# Editing a minibinder against a helix-turn-helix regulator

The target was a helix-turn-helix transcriptional regulator from Sphingomonadales.

Target sequence: MNNNKQDDFLEVSMPDMTISKQRDVSSEEYGDLRKALTLIAGKWKLEILWRLYHRTHRFGELMKAIPGVTQHMLTRQLRELETDGLVTRRVFAEVPPRVEYSMTEATKALEPTIQSLMAWWQTYGKTAPIASRTDD

Starting binder: PPPLEELLDFMRRNRGDMRDNIEEIIDFFYRIYDDIDDDDDDDDFEFAELLRTALTILEFAKREGDYDLAEEILKYYYKEFEKLYDRINQ

A model of the two together, with the target as the first chain:
């Protein structure tokens, strides 16, 4: 009898998302991971980077695209992203000045990492314990 | 005086001399920029961003010898600094 689904009930294993071989992670490598995650952490930084992934934006375009952001907050967030090397700010010498923001190549290189995170969320994050805590 | 007031006073005093004094204007703007402590004050942060943009264009204008651009940018940013001052002091 093929009751697989059947024999599957006896071997509830998560999809094989585990790294197949653990290696030592130095204290420095752990610190580097924390720093990398902190660079993109925060509501507004992800919203900004999401828009810039698709195209270059002027300040006013970002203001329109991100509901609820204030001008002061957007200015501060863009300055931090620029300082951290995630966004390029280009000033065009005209009157009135035109300022454009775009994603750096270093930030574009994060795309595979973001795709993996989104895939993880679709597999594990939408299911009960994790997702239900963020509904409120 | 607060750096924004000091900047506005300087710009008023030098309104008529911009072509001949662009290097002195740029040096003064850098000094003001260095005096802004933009740690957690949103108004100081906005002031620093406006000033940084103005300096970028003024340096370009000086390098190219485009003094008409320098005058236009100074007129534009004088109005922007005035607006910021008025908003802070309401």
């Amino acid at each position: 009898m093929n009751n697989n689904k059947q024999d599957d009930f006896l071997e509830v294993s998560m999809p094989d998302m585990t790294i197949s071989k653990q290696r030592d992670v130095s204290s420095e490598e752990y610190g580097d991971l924390r720093k990398a995650l902190t660079l993109i952490a925060g509501k507004w930084k992800l919203e900004i980077l999401w828009r810039l992934y698709h195209r270059t934006h002027r300040f006013g375009e970002l203001m329109k695209a991100i509901p609820g952001v204030t001008q002061h907050m957007l200015t501060r967030q863009l300055r931090e992203l620029e300082t951290d090397g995630l966004v390029t700010r280009r000033v065009f010498a005209e009157v009135p000045p035109r300022v454009e923001y775009s994603m750096t190549e270093a930030t574009k290189a994060l795309e595979p990492t973001i795709q993996s995170l989104m895939a993880w969320w679709q597999t594990y994050g939408k299911t009960a314990p994790i997702a239900s805590r963020t509904d409120d | 005086p607060p750096p924004l007031e000091e900047l506005l006073d300087f710009m008023r005093r030098n309104r008529g001399d911009m072509r001949d004094n662009i290097e002195e204007i740029i040096d003064f703007f850098y000094r003001i920029y260095d005096d802004i402590d933009d740690d957690d004050d949103d108004d100081d942060f906005e002031f620093a961003e406006l000033l940084r943009t103005a300096l970028t264009i003024l340096e370009f204008a000086k390098r190219e010898g485009d003094y008409d651009l320098a005058e236009e940018i100074l007129k534009y940013y004088y109005k922007e600094f005035e607006k910021l001052y008025d908003r802070i002091n309401q």

All structures and effects described here come from a prediction model and may not reflect real binding.

## Binder helices 3 and 4

The first mutant combined D42N and L69A. In the starting design, our initial reference, D42 in helix 3 rested against the target's H72, and L69 in helix 4 against its A93. With these edits introduced, predicted binding was far worse. The model could not place the binder reliably, leaving the lost charge and the smaller side chain both under suspicion.

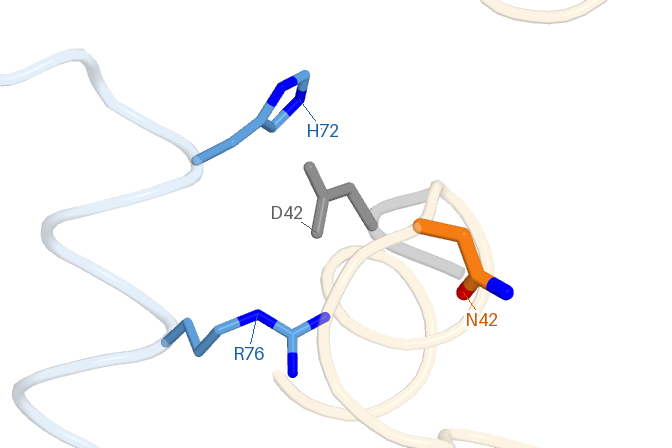
D42N laid onto the earlier pose near target H72 and R76, with the old side chain gray, the new one orange and target residues blue. Throughout, dashed lines are the polar contacts of just the one model drawn; the description keeps to bonds found in a majority of the models.

Next came D39N and Y76F. The binder's D39 made a backbone hydrogen bond to target R76, while its Y76 lay along the target's V95, P96 and P97. This mutant brought no real predicted gain or loss, so the reference stayed. Both positions kept their contacts, although binder F45 lost target T75. Apparently neither the D39 charge nor the Y76 hydroxyl was essential.

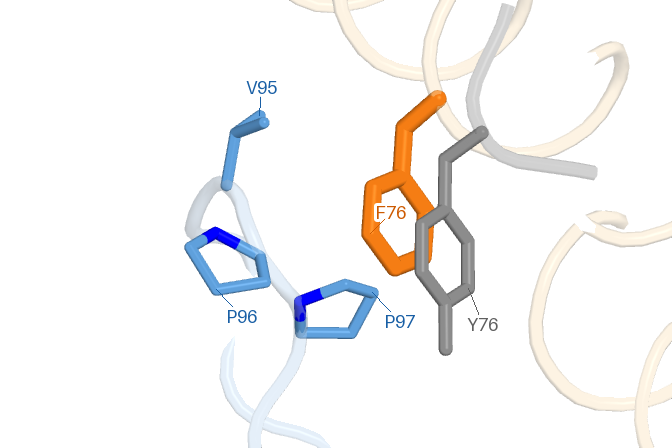
Y76F beside target V95, P96 and P97.

F45N and L69V changed the ring lying across target T75, R76 and R79, and the leucine on target A93. The computed change in binding was a large decrease, with no trustworthy pose. Both edits removed nonpolar surface, a plausible cause.

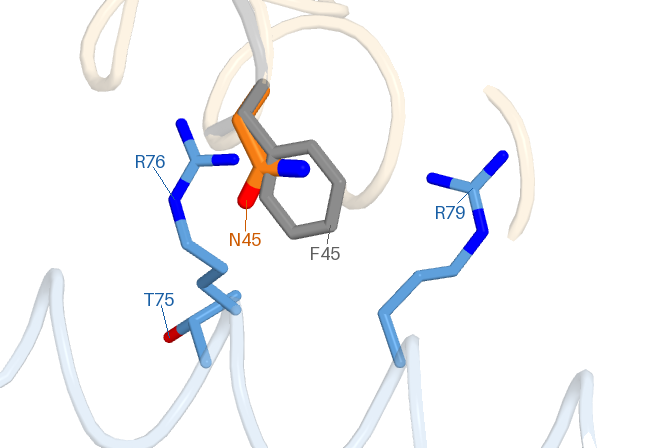
F45N laid onto the earlier pose near target T75, R76 and R79.

F45I replaced the same ring, alongside I73T at a residue touching target V95. With this pair, binding was predicted to improve, and the mutant became the reference. I45 kept only target T75, T73 just grazed V95, and binder I57 lost target P97. These thinner contacts did not explain the gain, and neither edit could be credited alone.

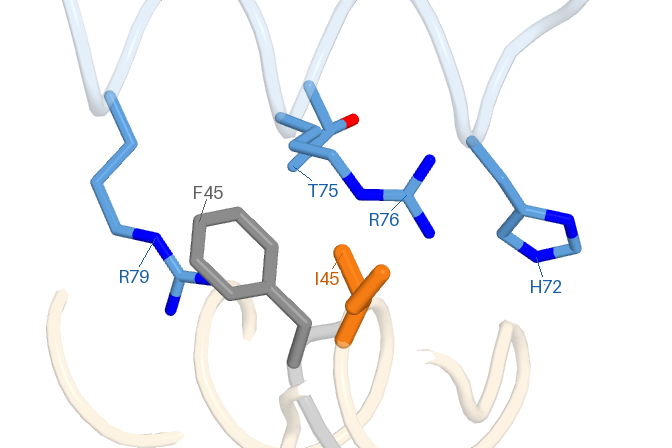
F45I among target H72, T75, R76 and R79.

## Around the target's H72 and V91

D38G and D42Q removed two acids. In the reference, D38 formed a salt bridge with target R79, while D42 hydrogen-bonded to target H72 and paired with R76. This mutant was dropped, with far worse predicted binding. G38 made no lasting contact, and Q42 merely leaned on H72. Leaving the target's arginines without these negative partners probably hurt.

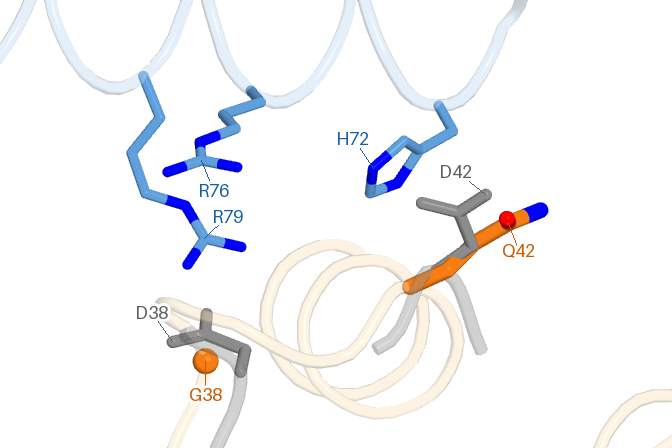
D42Q and D38G with target H72, R76 and R79.

I57F enlarged a residue touching target V91 and A93, and came with R87Y, where the arginine had no steady contact. Computed binding fell sharply, and no reliable pose emerged. A ring may have been too bulky at 57, though R87Y could also have contributed.

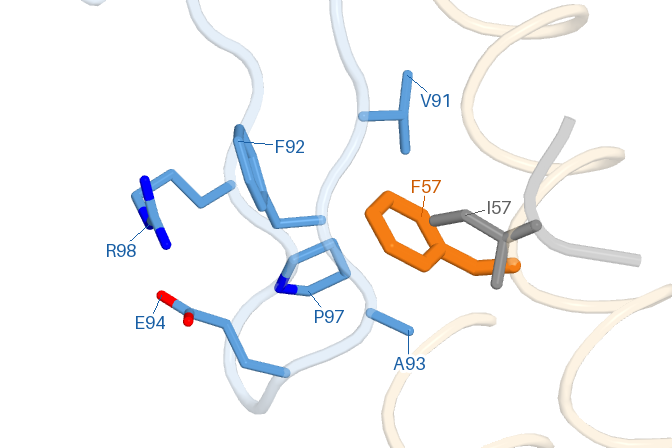
I57F beside target V91, F92, A93, E94, P97 and R98.

E46L, a single edit, replaced a glutamate that hydrogen-bonded to target H72. With leucine introduced, the prediction improved, and this became the reference. L46 nestled against target Q71 and H72, while binder D39 and I45 regained contact with target R76. Even polar side chains offer carbon surfaces, and covering these seemed worth more than the hydrogen bond.

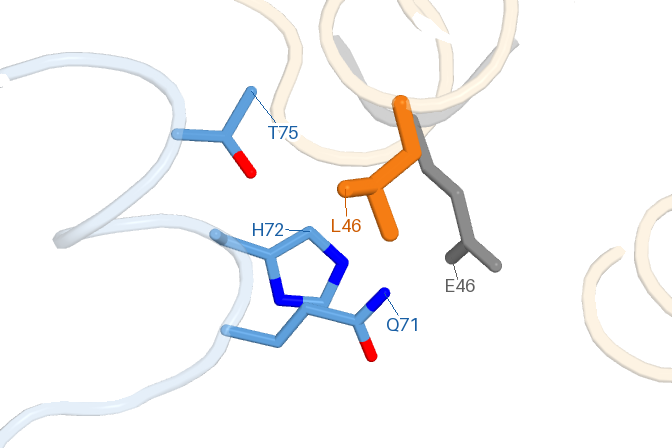
E46L against target Q71, H72 and T75.

I45D and T53Q followed. I45 had touched target T75 and R76, while T53 hydrogen-bonded to target R89 and touched V91. The mutant was predicted to bind worse and was set aside. D45 gained a salt bridge with R76 and a backbone hydrogen bond to target R79, but left T75, and Q53 moved to target V99. Binder D38 and D39 also lost links to those arginines. The new charge pair seemingly could not repay these losses.

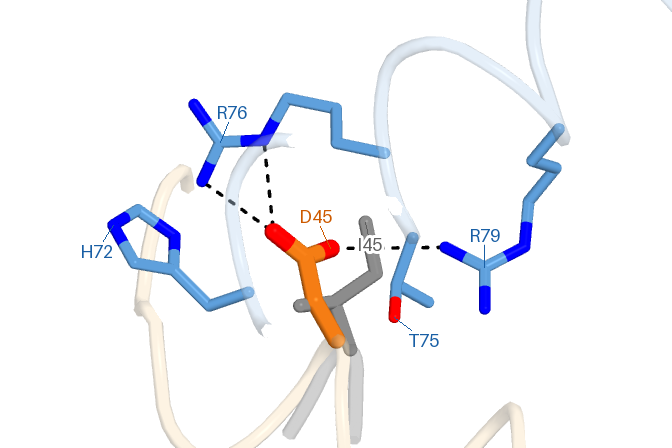
I45D among target H72, T75, R76 and R79.

F60M and Y77P altered the rings on target A93 and P97, respectively. The modelled change was a steep decline in binding. The binder shifted, M60 moved to target V91, and P77 lost steady contact. Binder T56 and T73 found new partners, but D39, I45 and L46 each lost one. Proline lacks the backbone NH that helices rely on, so it may have distorted helix 4.

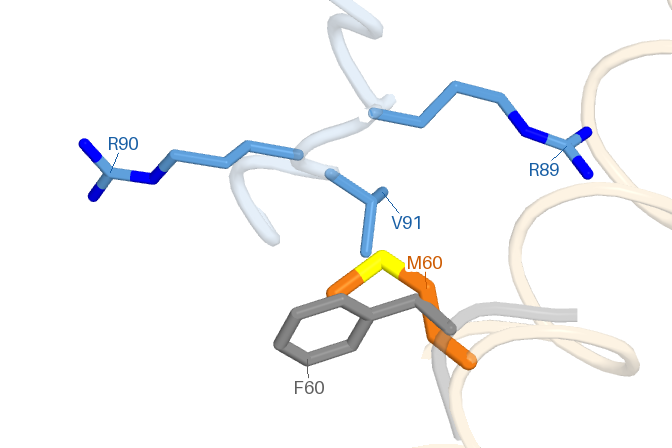
F60M near target R89, R90 and V91, with the old binder laid onto the new pose.

## The target's T75 and its surroundings

I45F and T73I restored two starting residues, replacing the isoleucine on target T75 and R76 and the threonine grazing target V95. With both restored, predicted binding was far worse. I73 met V95 again, and F45 touched target H72, R76 and R79 but not T75, while binder L46 lost H72. The ring may have interfered with the neighboring leucine, although the edits were not separated.

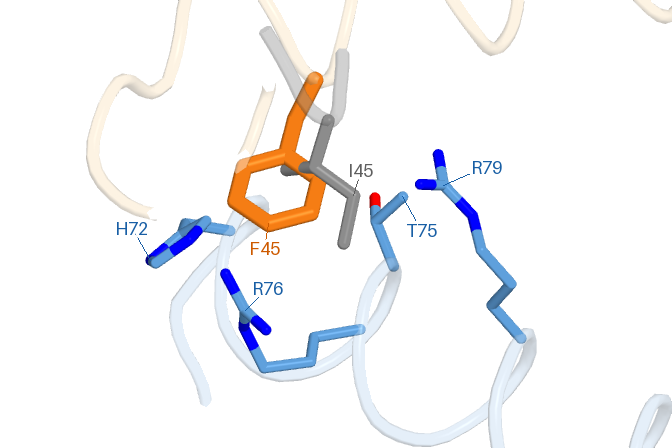
I45F among target H72, T75, R76 and R79.

The next mutant paired I22A, at a helix 2 position without steady target contact, with E49D, whose glutamate touched target T75 and formed a salt bridge with R89. It was a keeper, with better predicted binding, and became the reference. D49 retained both interactions and A22 stayed off the interface, so the contacts offered no explanation. A shorter acid might hold its salt bridge with less flexibility, but I22A might equally have helped through the binder's fold.

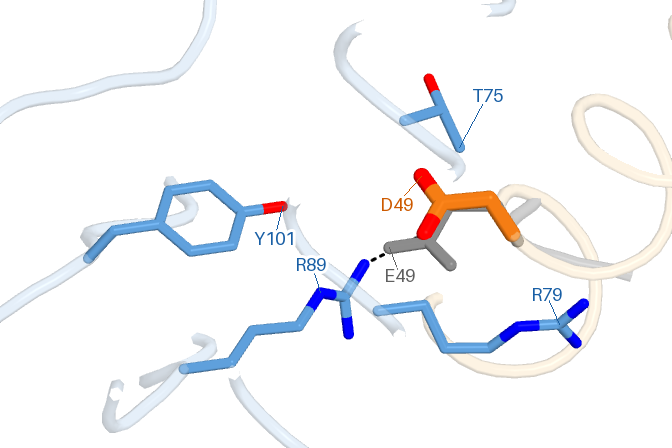
E49D with target T75, R79, R89 and Y101.

## The target's V91 to P97 stretch

D44S changed a residue with no lasting target contact, while I57V trimmed the isoleucine on target V91 and A93. Expected binding dropped a long way, and the binder's placement became uncertain. Valine may have filled the site less well, but an indirect effect of D44S remained possible.

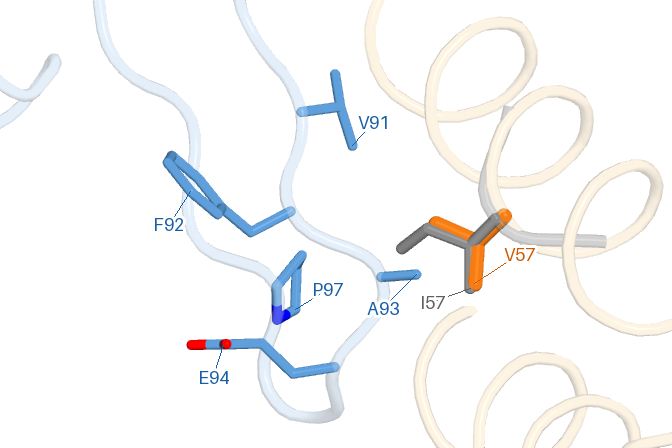
I57V laid onto the earlier pose near target V91, F92, A93, E94 and P97.

K62Y altered another residue off the interface, and T73A the threonine brushing target V95. Together, they were predicted to impair binding severely. Y62 stayed clear and A73 touched V95, but the pose moved. Binder Y33 and D38 reached target H72, while D38 and D39 lost their arginine contacts. That loss may explain the result, though it was unclear which edit prompted the move.

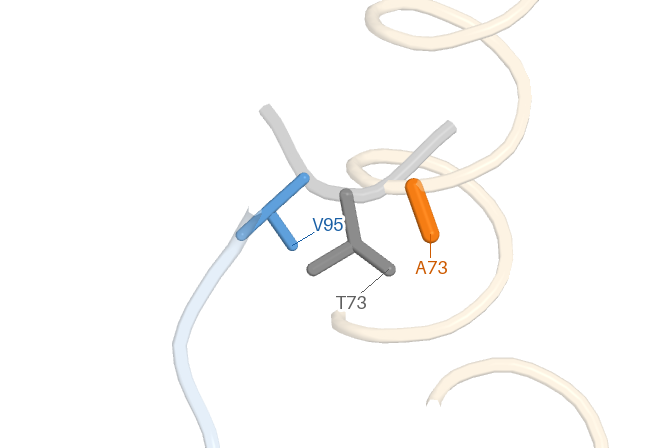
T73A beside target V95.

F60M returned with E72A, replacing residues that touched target A93 and V95, respectively. This mutant neither gained nor lost much in predicted binding, and was not carried forward. Both new residues kept those partners, although binder I57 lost A93. Methionine looked tolerable here, which pointed toward Y77P as the earlier problem.

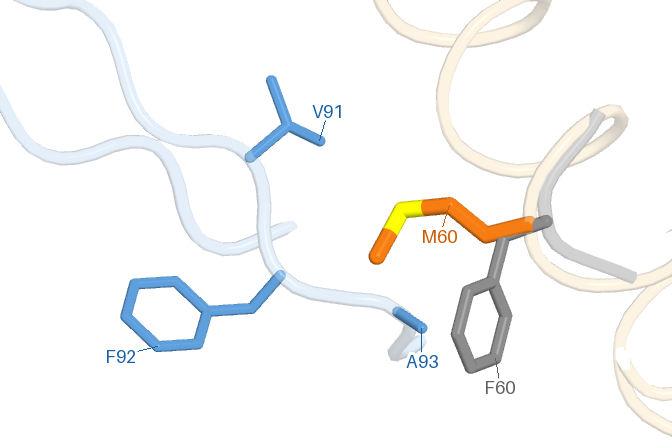
F60M beside target V91, F92 and A93.

L46F enlarged the leucine that by now covered target Q71, H72 and T75, and I57V again shortened the residue on target V91 and A93. Computed binding decreased. F46 kept only Q71, and V57 traded V91 for target P97. Target R79 gained a salt bridge with binder D49 but also came near the positive binder R52, and binder D38 and I45 each lost a contact. Both new shapes may have fitted less snugly.

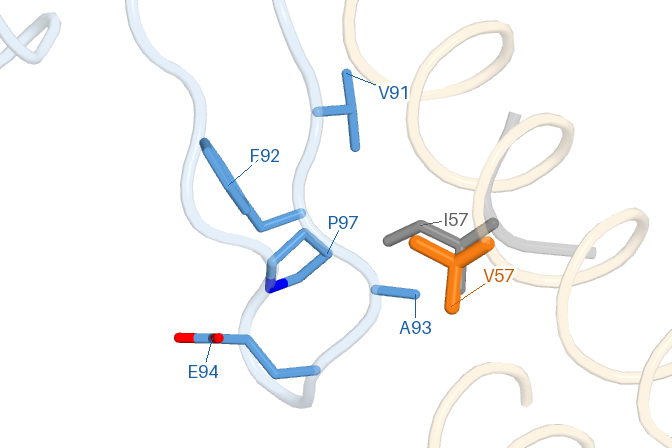
I57V beside target V91, F92, A93, E94 and P97.

## Along binder helix 3

I45M and T73Q replaced the isoleucine now spanning target H72, T75, R76 and R79, and the threonine at the edge of target V95. With these introduced, the forecast for binding was far worse, and no dependable pose was found. Longer, more flexible side chains may have suited one or both sites poorly.

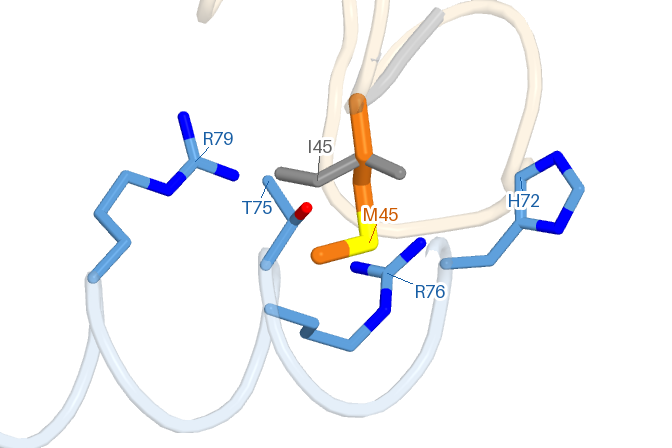
I45M laid onto the earlier pose near target H72, T75, R76 and R79.

F60Y alone added a hydroxyl to the ring on target A93. This mutant was rejected, as it was predicted to bind far worse. Y60 still touched A93, and binder I45 lost target H72, little to account for so large an effect. The hydroxyl may have been awkward in a nonpolar spot that accepted phenylalanine and methionine.

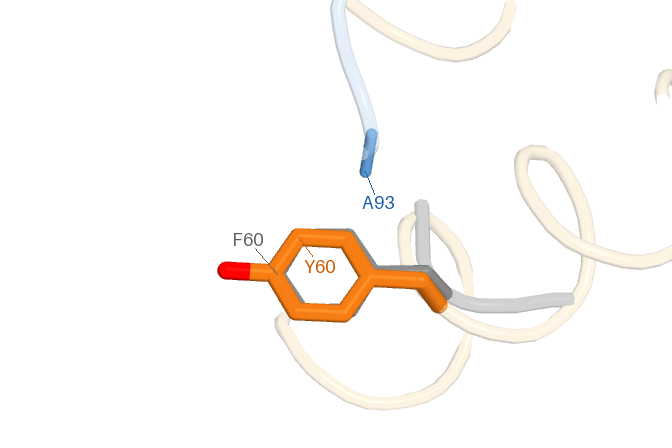
F60Y, as a single edit, beside target A93.

The same F60Y edit at the A93 contact was then paired with R87H, where the arginine skimmed target Q71. Modelled binding went down, though less steeply than with F60Y alone. Y60 kept A93, H87 had no steady partner, and binder D38 lost its backbone hydrogen bond to target R76. R87H may have softened the penalty, but the contacts did not show how.

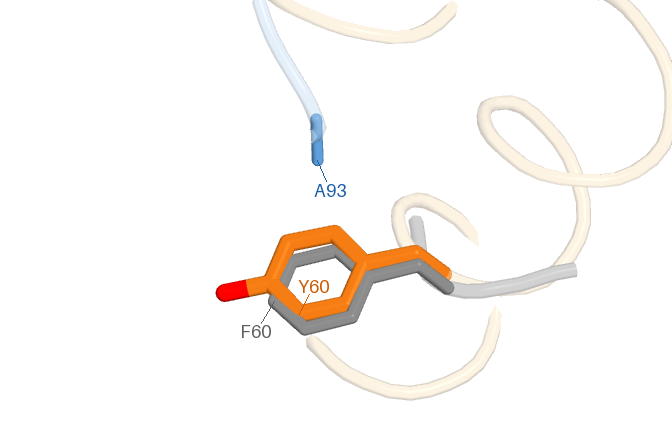
F60Y, in the paired mutant, beside target A93.

D49P replaced the aspartate that touched target T75 and paired with R89. With proline there, predicted binding was greatly impaired, and the model settled on no convincing pose. The edit removed a charge partner and probably disrupted helix 3 as well.

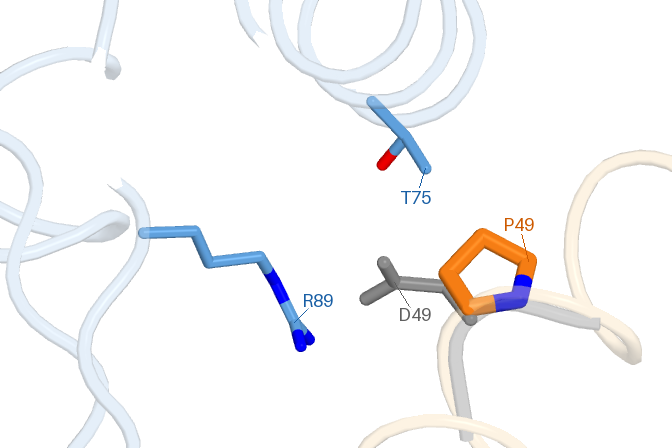
D49P laid onto the earlier pose near target T75 and R89.

## The whole interface

The best design was the reference reached with I22A and E49D, which also carried F45I, I73T and E46L. Its predicted binding was far better than the start's, and its interface was modelled with confidence.

Final binder: PPPLEELLDFMRRNRGDMRDNAEEIIDFFYRIYDDIDDDDDDDDILFADLLRTALTILEFAKREGDYDLAEETLKYYYKEFEKLYDRINQ

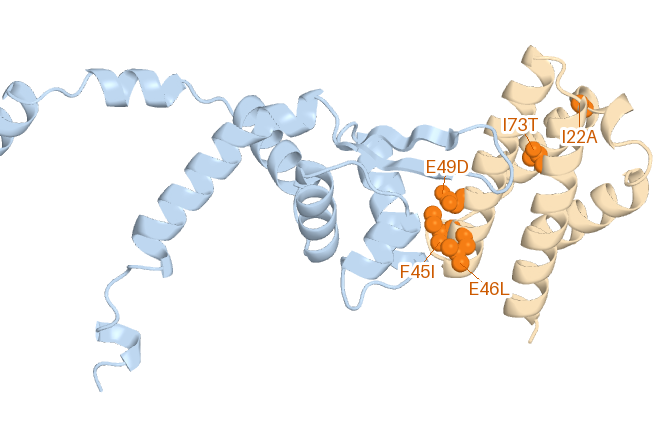
The final complex, with the target pale blue, the binder pale orange and side chains that differ from the start as orange spheres.

Against the target's Q71 to R79 helix, the predictions favor branched nonpolar side chains at binder 45 and 46, specifically isoleucine and leucine. Acids surround that patch, with binder D38 facing target R79, D42 facing R76 and D49 facing R89. Binder T53 also hydrogen-bonds to R89, and binder R52 pairs with target E82.

Along the target's V91 to P97 stretch, they favor a mostly nonpolar surface: binder I57, phenylalanine or methionine at 60, L69, and rings at 76 and 77. The small threonine at 73 belonged to the best combination. Most of these preferences came from paired edits and remain tentative.

The predictions argue most directly against tyrosine at binder 60 and proline at 49. With less certainty, they also discourage proline at 77, removing the acids at 38 and 42, shrinking L69, resizing I57, and putting polar or bulkier residues at 45 and 46.